Researcher: The target is the C-terminal domain of a Lactobacillus beta-galactosidase.

Target sequence: MPNLAKFNSRVSIQIRKNKLEKYWFVQNFSDKEEKIELSCELVNLLEDVKDKGTVSLKPFESKVYTLCR

Starting nanobody: QVQLVESGGGLVQAGGSLTLSCVASGRTRAISTMGWFRQAPGKEREFVAAIRLSDGATNYADSVKGRFTISRDDAKNTVYLQMNSLKPEETAVYYCAAAYTDETLRDEDDYAYWGQGTQVTVSS

Backbone model:
């Protein structure tokens, strides 16, 4: 199962899904760089690329992920 | 890495009460949601209750609303499930689960860590 991990409470991860789609909304609420870990390759919707492994978020940055097709 | 250990299970008569505890240890600072699931013999594991740790928002399965209460003690990294008016059909292994998500999701696939389970037996 695809999953996202974070390392502190300054990063928020929210899921929206239906029977066809699943989205992860990731927000960095801190003034420092924060990291998340992706369990598998996911589509980074805002940047139109695929990310995997450890991903950084700039201060106050948001990212949106969905499943690869 | 997070470890979850349940306790408080046991034998109780129908109509009785029981409190389950789940202690989280390890890298718990990033855990944003904790919940309880249960699995009766021969059945699929089902959602019971969850709590979002940031604001205490709760979510309950319809079958337990009004009888079960999930709560937390942040200082002890502990979540509780108070079970009142227990019914024989609530006999099951109760599992504690934890997630990185800031939502009280009902889907077990969205939870990253699981305890070993504690047996609850409700006798008629």

Modeller: All structures and outcomes here are computed, with designs judged on predicted interfaces rather than measurements.

Researcher: Numbering sequentially along each chain, what does S32->M in the nanobody's CDR1 do?

Modeller: It scores far below the starting design. Serine hydrogen-bonds to target K6, while the methionine variant has no reliable pose. Losing the hydroxyl and adding bulk could both contribute.

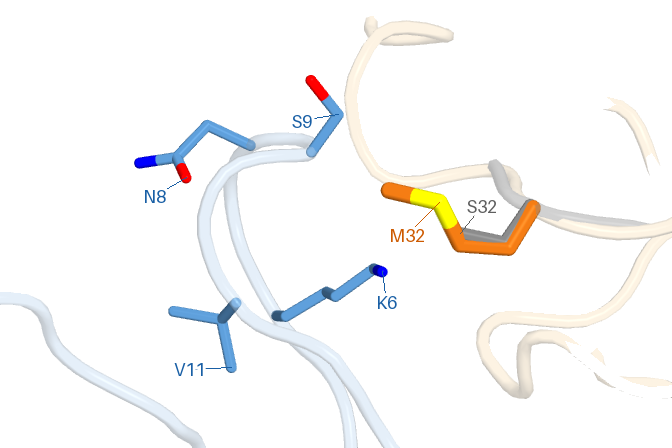
S32->M overlaid on the earlier pose near target K6 and N8, with the old side chain gray, the new one orange and target residues blue. The close-ups each come from a single predicted structure, whose polar contacts are dashed; a bond that most other predictions lack is treated as absent in the text.

Researcher: What about Y100->N in CDR3?

Modeller: That also falls far below the start. Tyrosine rests against target A5 and K6, and with asparagine the complex becomes uncertain. A small amide probably cannot replace the ring's broad surface.

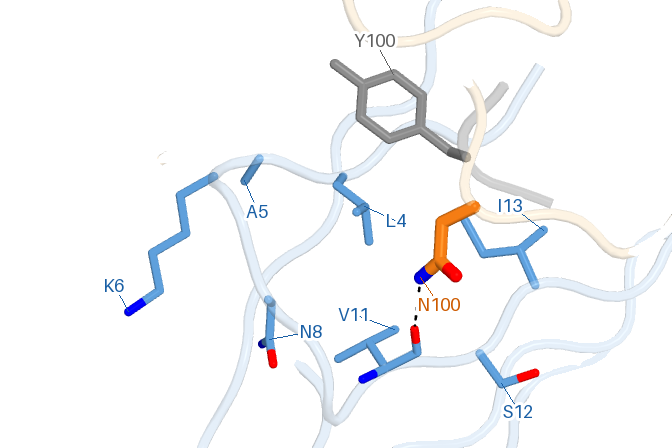
Y100->N with target A5, K6 and I13.

Researcher: And D102->T, in the same loop?

Modeller: The score is far below the start's. The aspartate forms a salt bridge with target K6, hydrogen-bonds to S12 and the I13 backbone, and pairs its own backbone with I13. Threonine, neutral and branched, may disrupt this network; no dependable pose emerges.

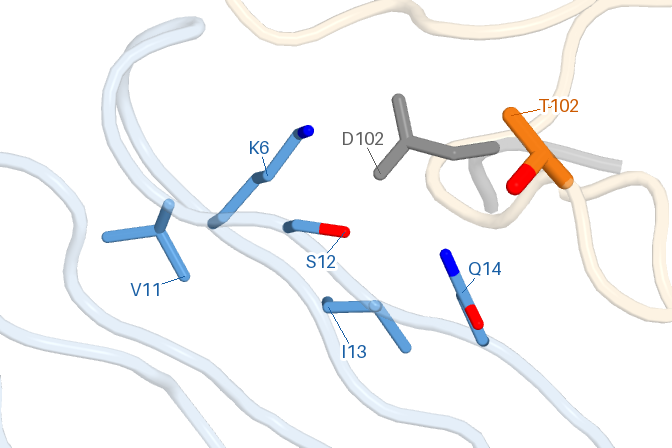
D102->T overlaid on the earlier pose beside target K6, S12 and I13.

Researcher: Suppose the mutation is D102->N, which keeps the shape.

Modeller: It too scores far below the start, with the binder's placement unresolved. Asparagine removes the charge and swaps an oxygen for a hydrogen-bond donor, so the site near target S12 and I13 seems to need more than shape.

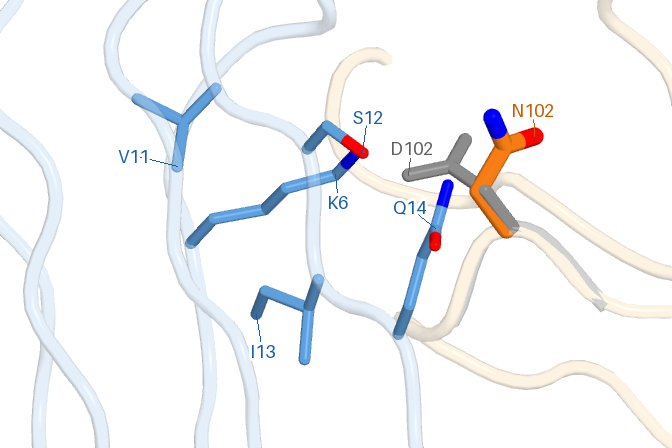
D102->N overlaid on the earlier pose near target S12 and I13.

Researcher: And D102->E, which keeps the charge?

Modeller: Again far below the start, and without a trustworthy pose. Together, these substitutions suggest that the site needs a carboxylate at just aspartate's reach.

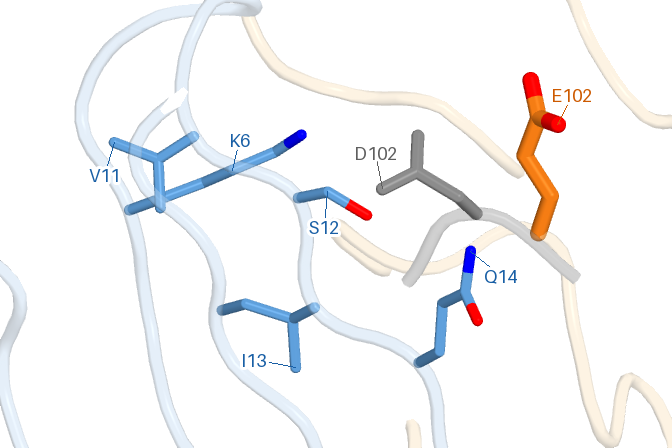
D102->E with target K6, S12 and I13.

Researcher: How does L105->N in CDR3 fare?

Modeller: It scores about level with the start, which remains the best design so far. Leucine only grazes target I15, and asparagine makes no consistent contact, so little seems to depend on this side chain.

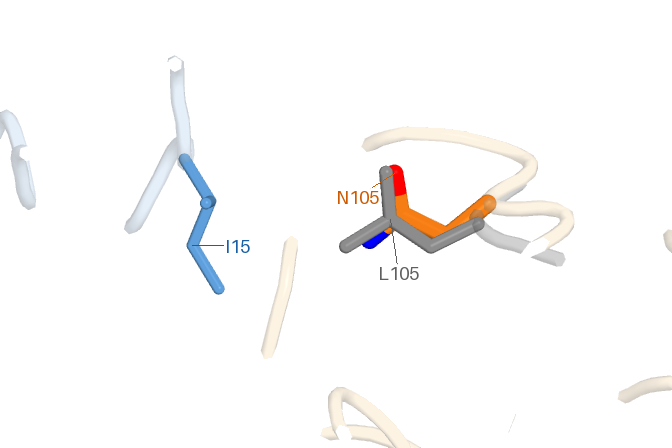
L105->N beside target I15.

Researcher: Back at binder position 100, what does Y100->I give?

Modeller: A score far below the start. The model cannot settle on a pose to replace the one with tyrosine against target A5 and K6. Hydrophobicity alone is apparently insufficient, and the flat ring may matter.

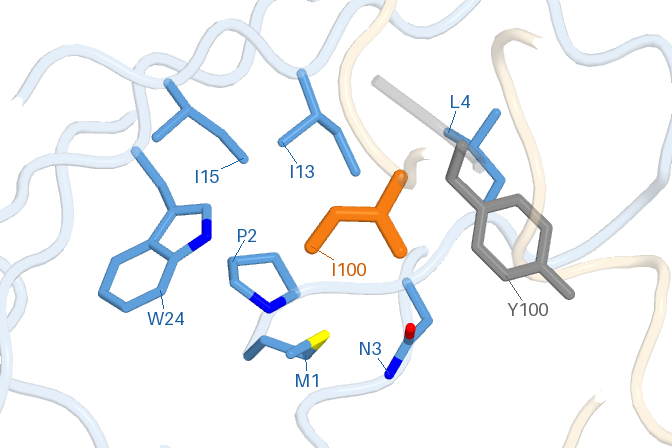
Y100->I with target L4, I13 and I15.

Researcher: What happens with R29->D in CDR1?

Modeller: This variant scores above the start and becomes the best design so far. Arginine only brushes target N8 and S9, whereas aspartate sits against N8 and forms a backbone-to-backbone hydrogen bond with S9. A shorter, acidic residue may let the loop settle closer to this lysine-bearing stretch.

Elsewhere, binder E103 gains contact with target I15, A30 leaves N8, and D102 loses its K6 salt bridge and a hydrogen bond to the I13 backbone. That bridge alone therefore seems unlikely to explain D102's importance.

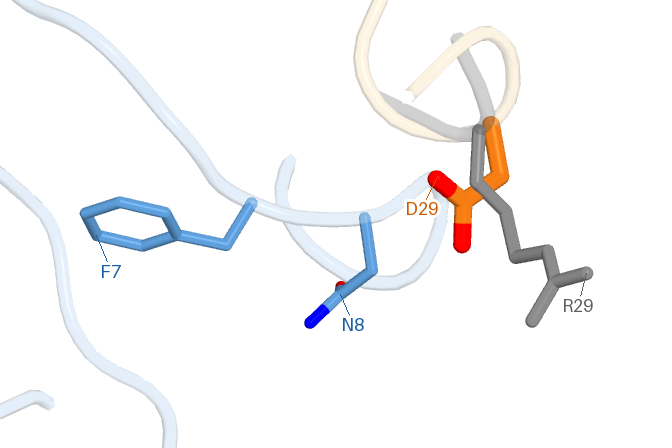
R29->D with target F7 and N8.

Researcher: With D29 carried forward, what about D110->E in CDR3?

Modeller: It lands far below the best design so far. Aspartate lies against target I15 and forms salt bridges with K17 and K22, but glutamate yields no convincing pose. Since the charge is unchanged, the extra length probably fits poorly.

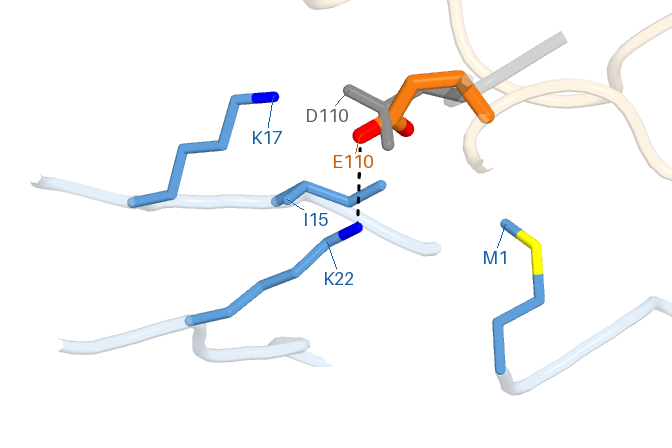
D110->E with target I15, K17 and K22.

Researcher: And changing binder position 29 again, with D29->Y?

Modeller: That scores below the aspartate version. Tyrosine leans on target F7, giving up the N8 contact and the backbone bond to S9. Binder D102 recovers its K6 bridge and its bond to the I13 backbone, apparently without compensating. Like arginine, tyrosine may be too large for a close approach to S9.

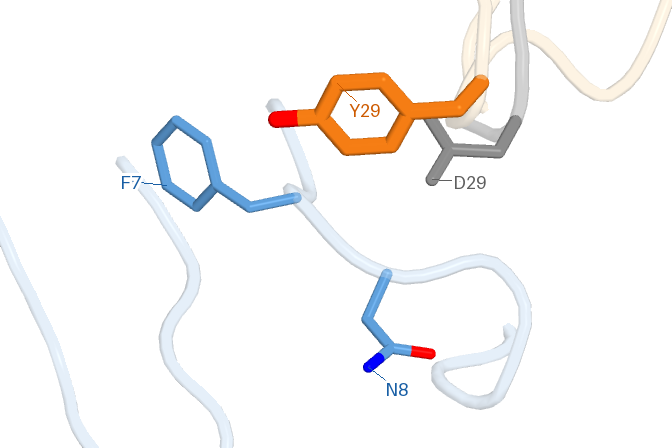
D29->Y near target F7 and N8.

Researcher: What does D107->R in CDR3 do?

Modeller: The variant drops far below the best design so far. Aspartate nestles against target K17 in a salt bridge. Arginine would break that bridge and bring like charges together, which plausibly explains why no firm pose is found.

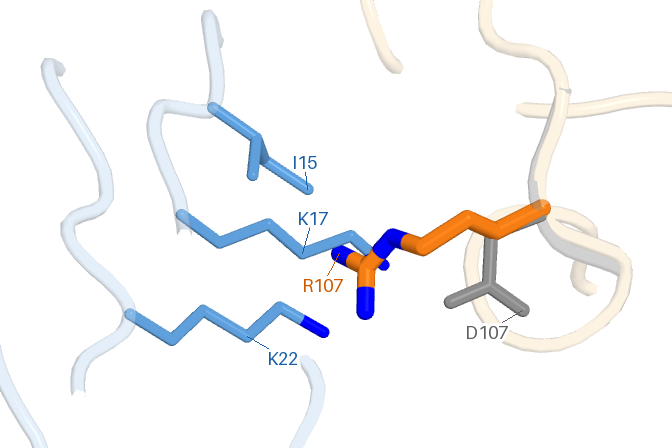
D107->R overlaid on the earlier pose near target K17 and K22.

Researcher: How about R27->K in CDR1?

Modeller: Its score is roughly level with the best design so far, so arginine stays. Arginine touches target F7, while lysine has no lasting contact, suggesting that this interaction adds little.

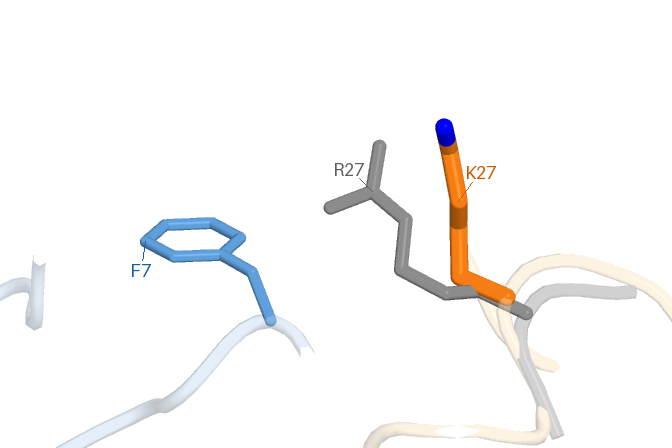
R27->K beside target F7.

Researcher: What comes of Y100->Q?

Modeller: It scores far below the best design so far. Glutamine still lies against target A5 and K6. It hydrogen-bonds to K6's backbone, whereas tyrosine bonds to K6 through its own backbone, and binder D102 regains a bond to the I13 backbone. These contacts do not explain the drop, though every replacement at position 100 lacks the aromatic ring.

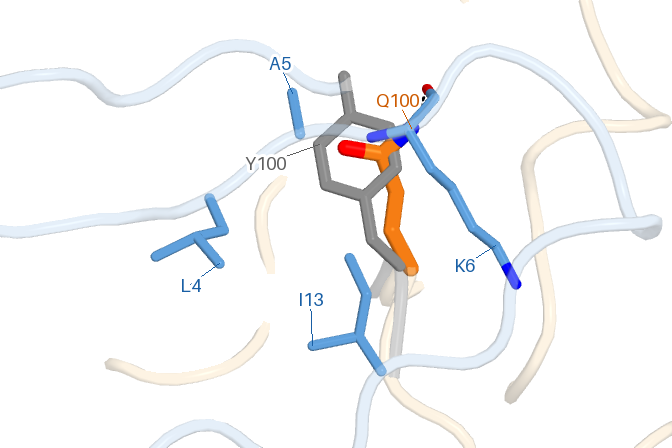
Y100->Q with target A5 and K6.

Researcher: And S32->R, back in CDR1?

Modeller: Its score sinks far below the best design so far. Serine's hydrogen bond to target K6 gives way to an uncertain complex. Charge repulsion may contribute, but neutral methionine fares badly too, so limited room or the missing hydroxyl is the likelier shared cause.

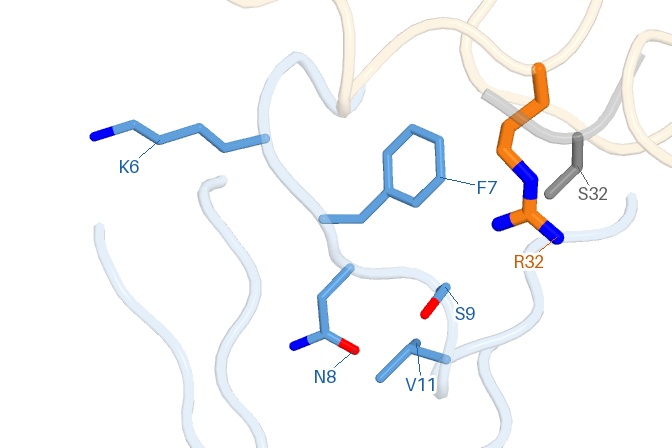
S32->R with target K6, F7 and N8.

Researcher: What is the result of E103->N in CDR3?

Modeller: It scores above the best design so far and takes its place. Asparagine keeps glutamate's contact with target Q14 and its hydrogen bond to the I15 backbone, but loses the packing against I15 and the R16 salt bridge. Binder D102 regains its bridge to K6. The shorter amide may suit the strand edge better, and exposed salt bridges often contribute little because water competes for the charges.

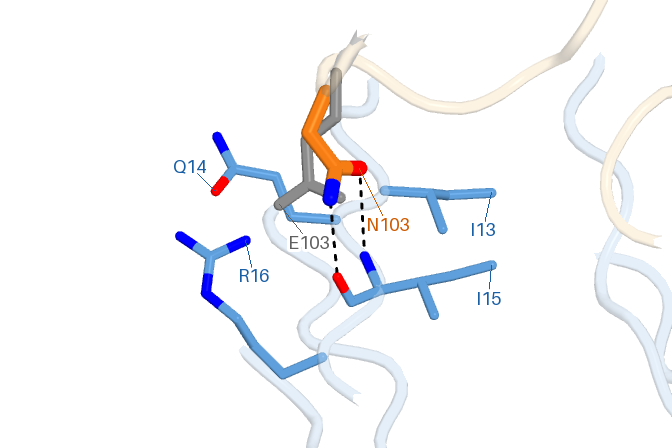
E103->N with target Q14, I15 and R16.

Researcher: With D29 and N103 in place, what does D107->Q do?

Modeller: It scores far below the best design so far. Neutral glutamine cannot reproduce aspartate's salt bridge with target K17, and no reliable pose emerges. With the arginine result, this suggests that the negative charge matters.

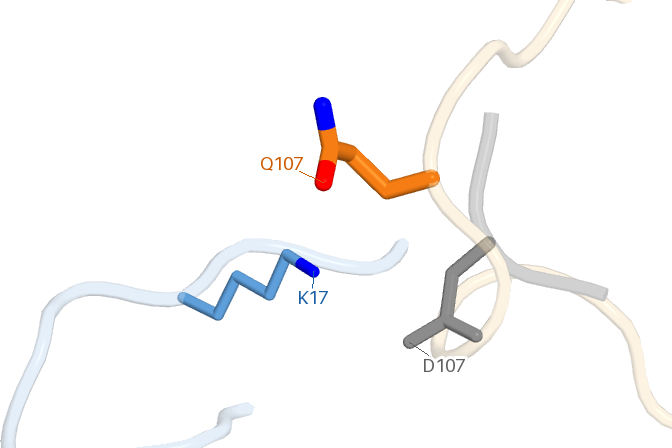
D107->Q beside target K17.

Researcher: What about T101->P in CDR3?

Modeller: Proline lifts the score above the best design so far, and is kept. Like threonine, it rests on target I13 and I15. Binder D102 gains a hydrogen bond to Q14 and loses its K6 bridge, while Y100 loses its backbone bond to K6 and L105 leaves I15. Proline's nonpolar ring may suit the isoleucines and stiffen the loop, though the contacts alone do not establish this.

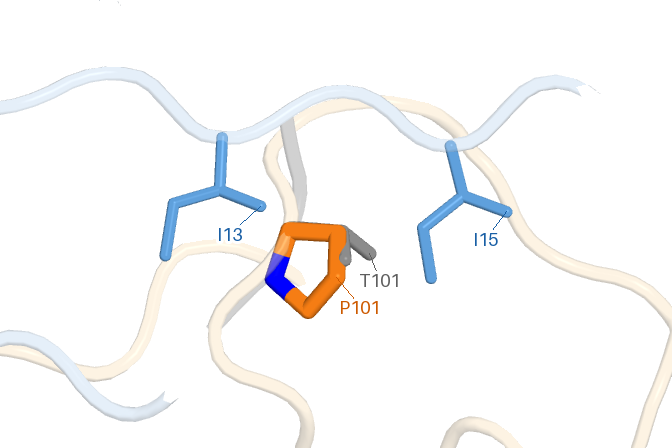
T101->P with target I13 and I15.

Researcher: Which design is best overall?

Modeller: The one combining R29->D, E103->N and T101->P, which scores far above the start and has a confidently predicted interface.

Final sequence: QVQLVESGGGLVQAGGSLTLSCVASGRTDAISTMGWFRQAPGKEREFVAAIRLSDGATNYADSVKGRFTISRDDAKNTVYLQMNSLKPEETAVYYCAAAYPDNTLRDEDDYAYWGQGTQVTVSS

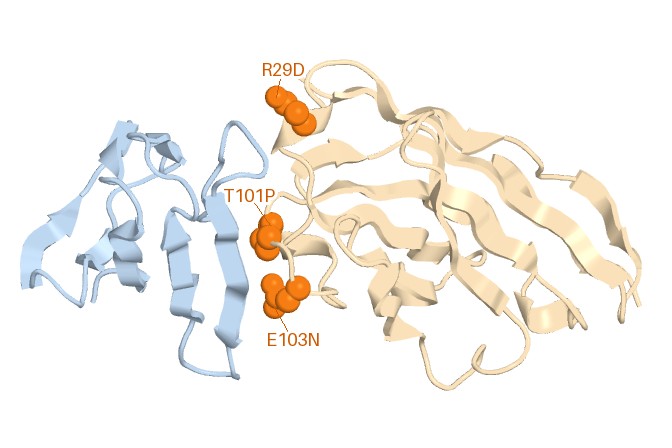
The whole final complex, with the target pale blue, the binder pale orange and the changed side chains as orange spheres.

Researcher: What does this target want from a binder?

Modeller: The predictions favor a CDR3 that follows the target strand from S12 to K17. That means aromatic Y100 against A5 and K6, proline at 101 over I13 and I15, aspartate at 102 bonding to S12, I13 and Q14, and asparagine at 103 reaching the I15 backbone. Binder D107 supplies negative charge for target K17, and D110 for K17 and K22. In CDR1, they favor short polar residues: D29 beside target S9 and S32 at K6.

They disfavor bulk at binder positions 29 and 32, losing the ring at 100, removing the charge at 102 or 107, and lengthening the aspartates at 102 or 110. Positions 27 and 105 appear tolerant of the changes tried.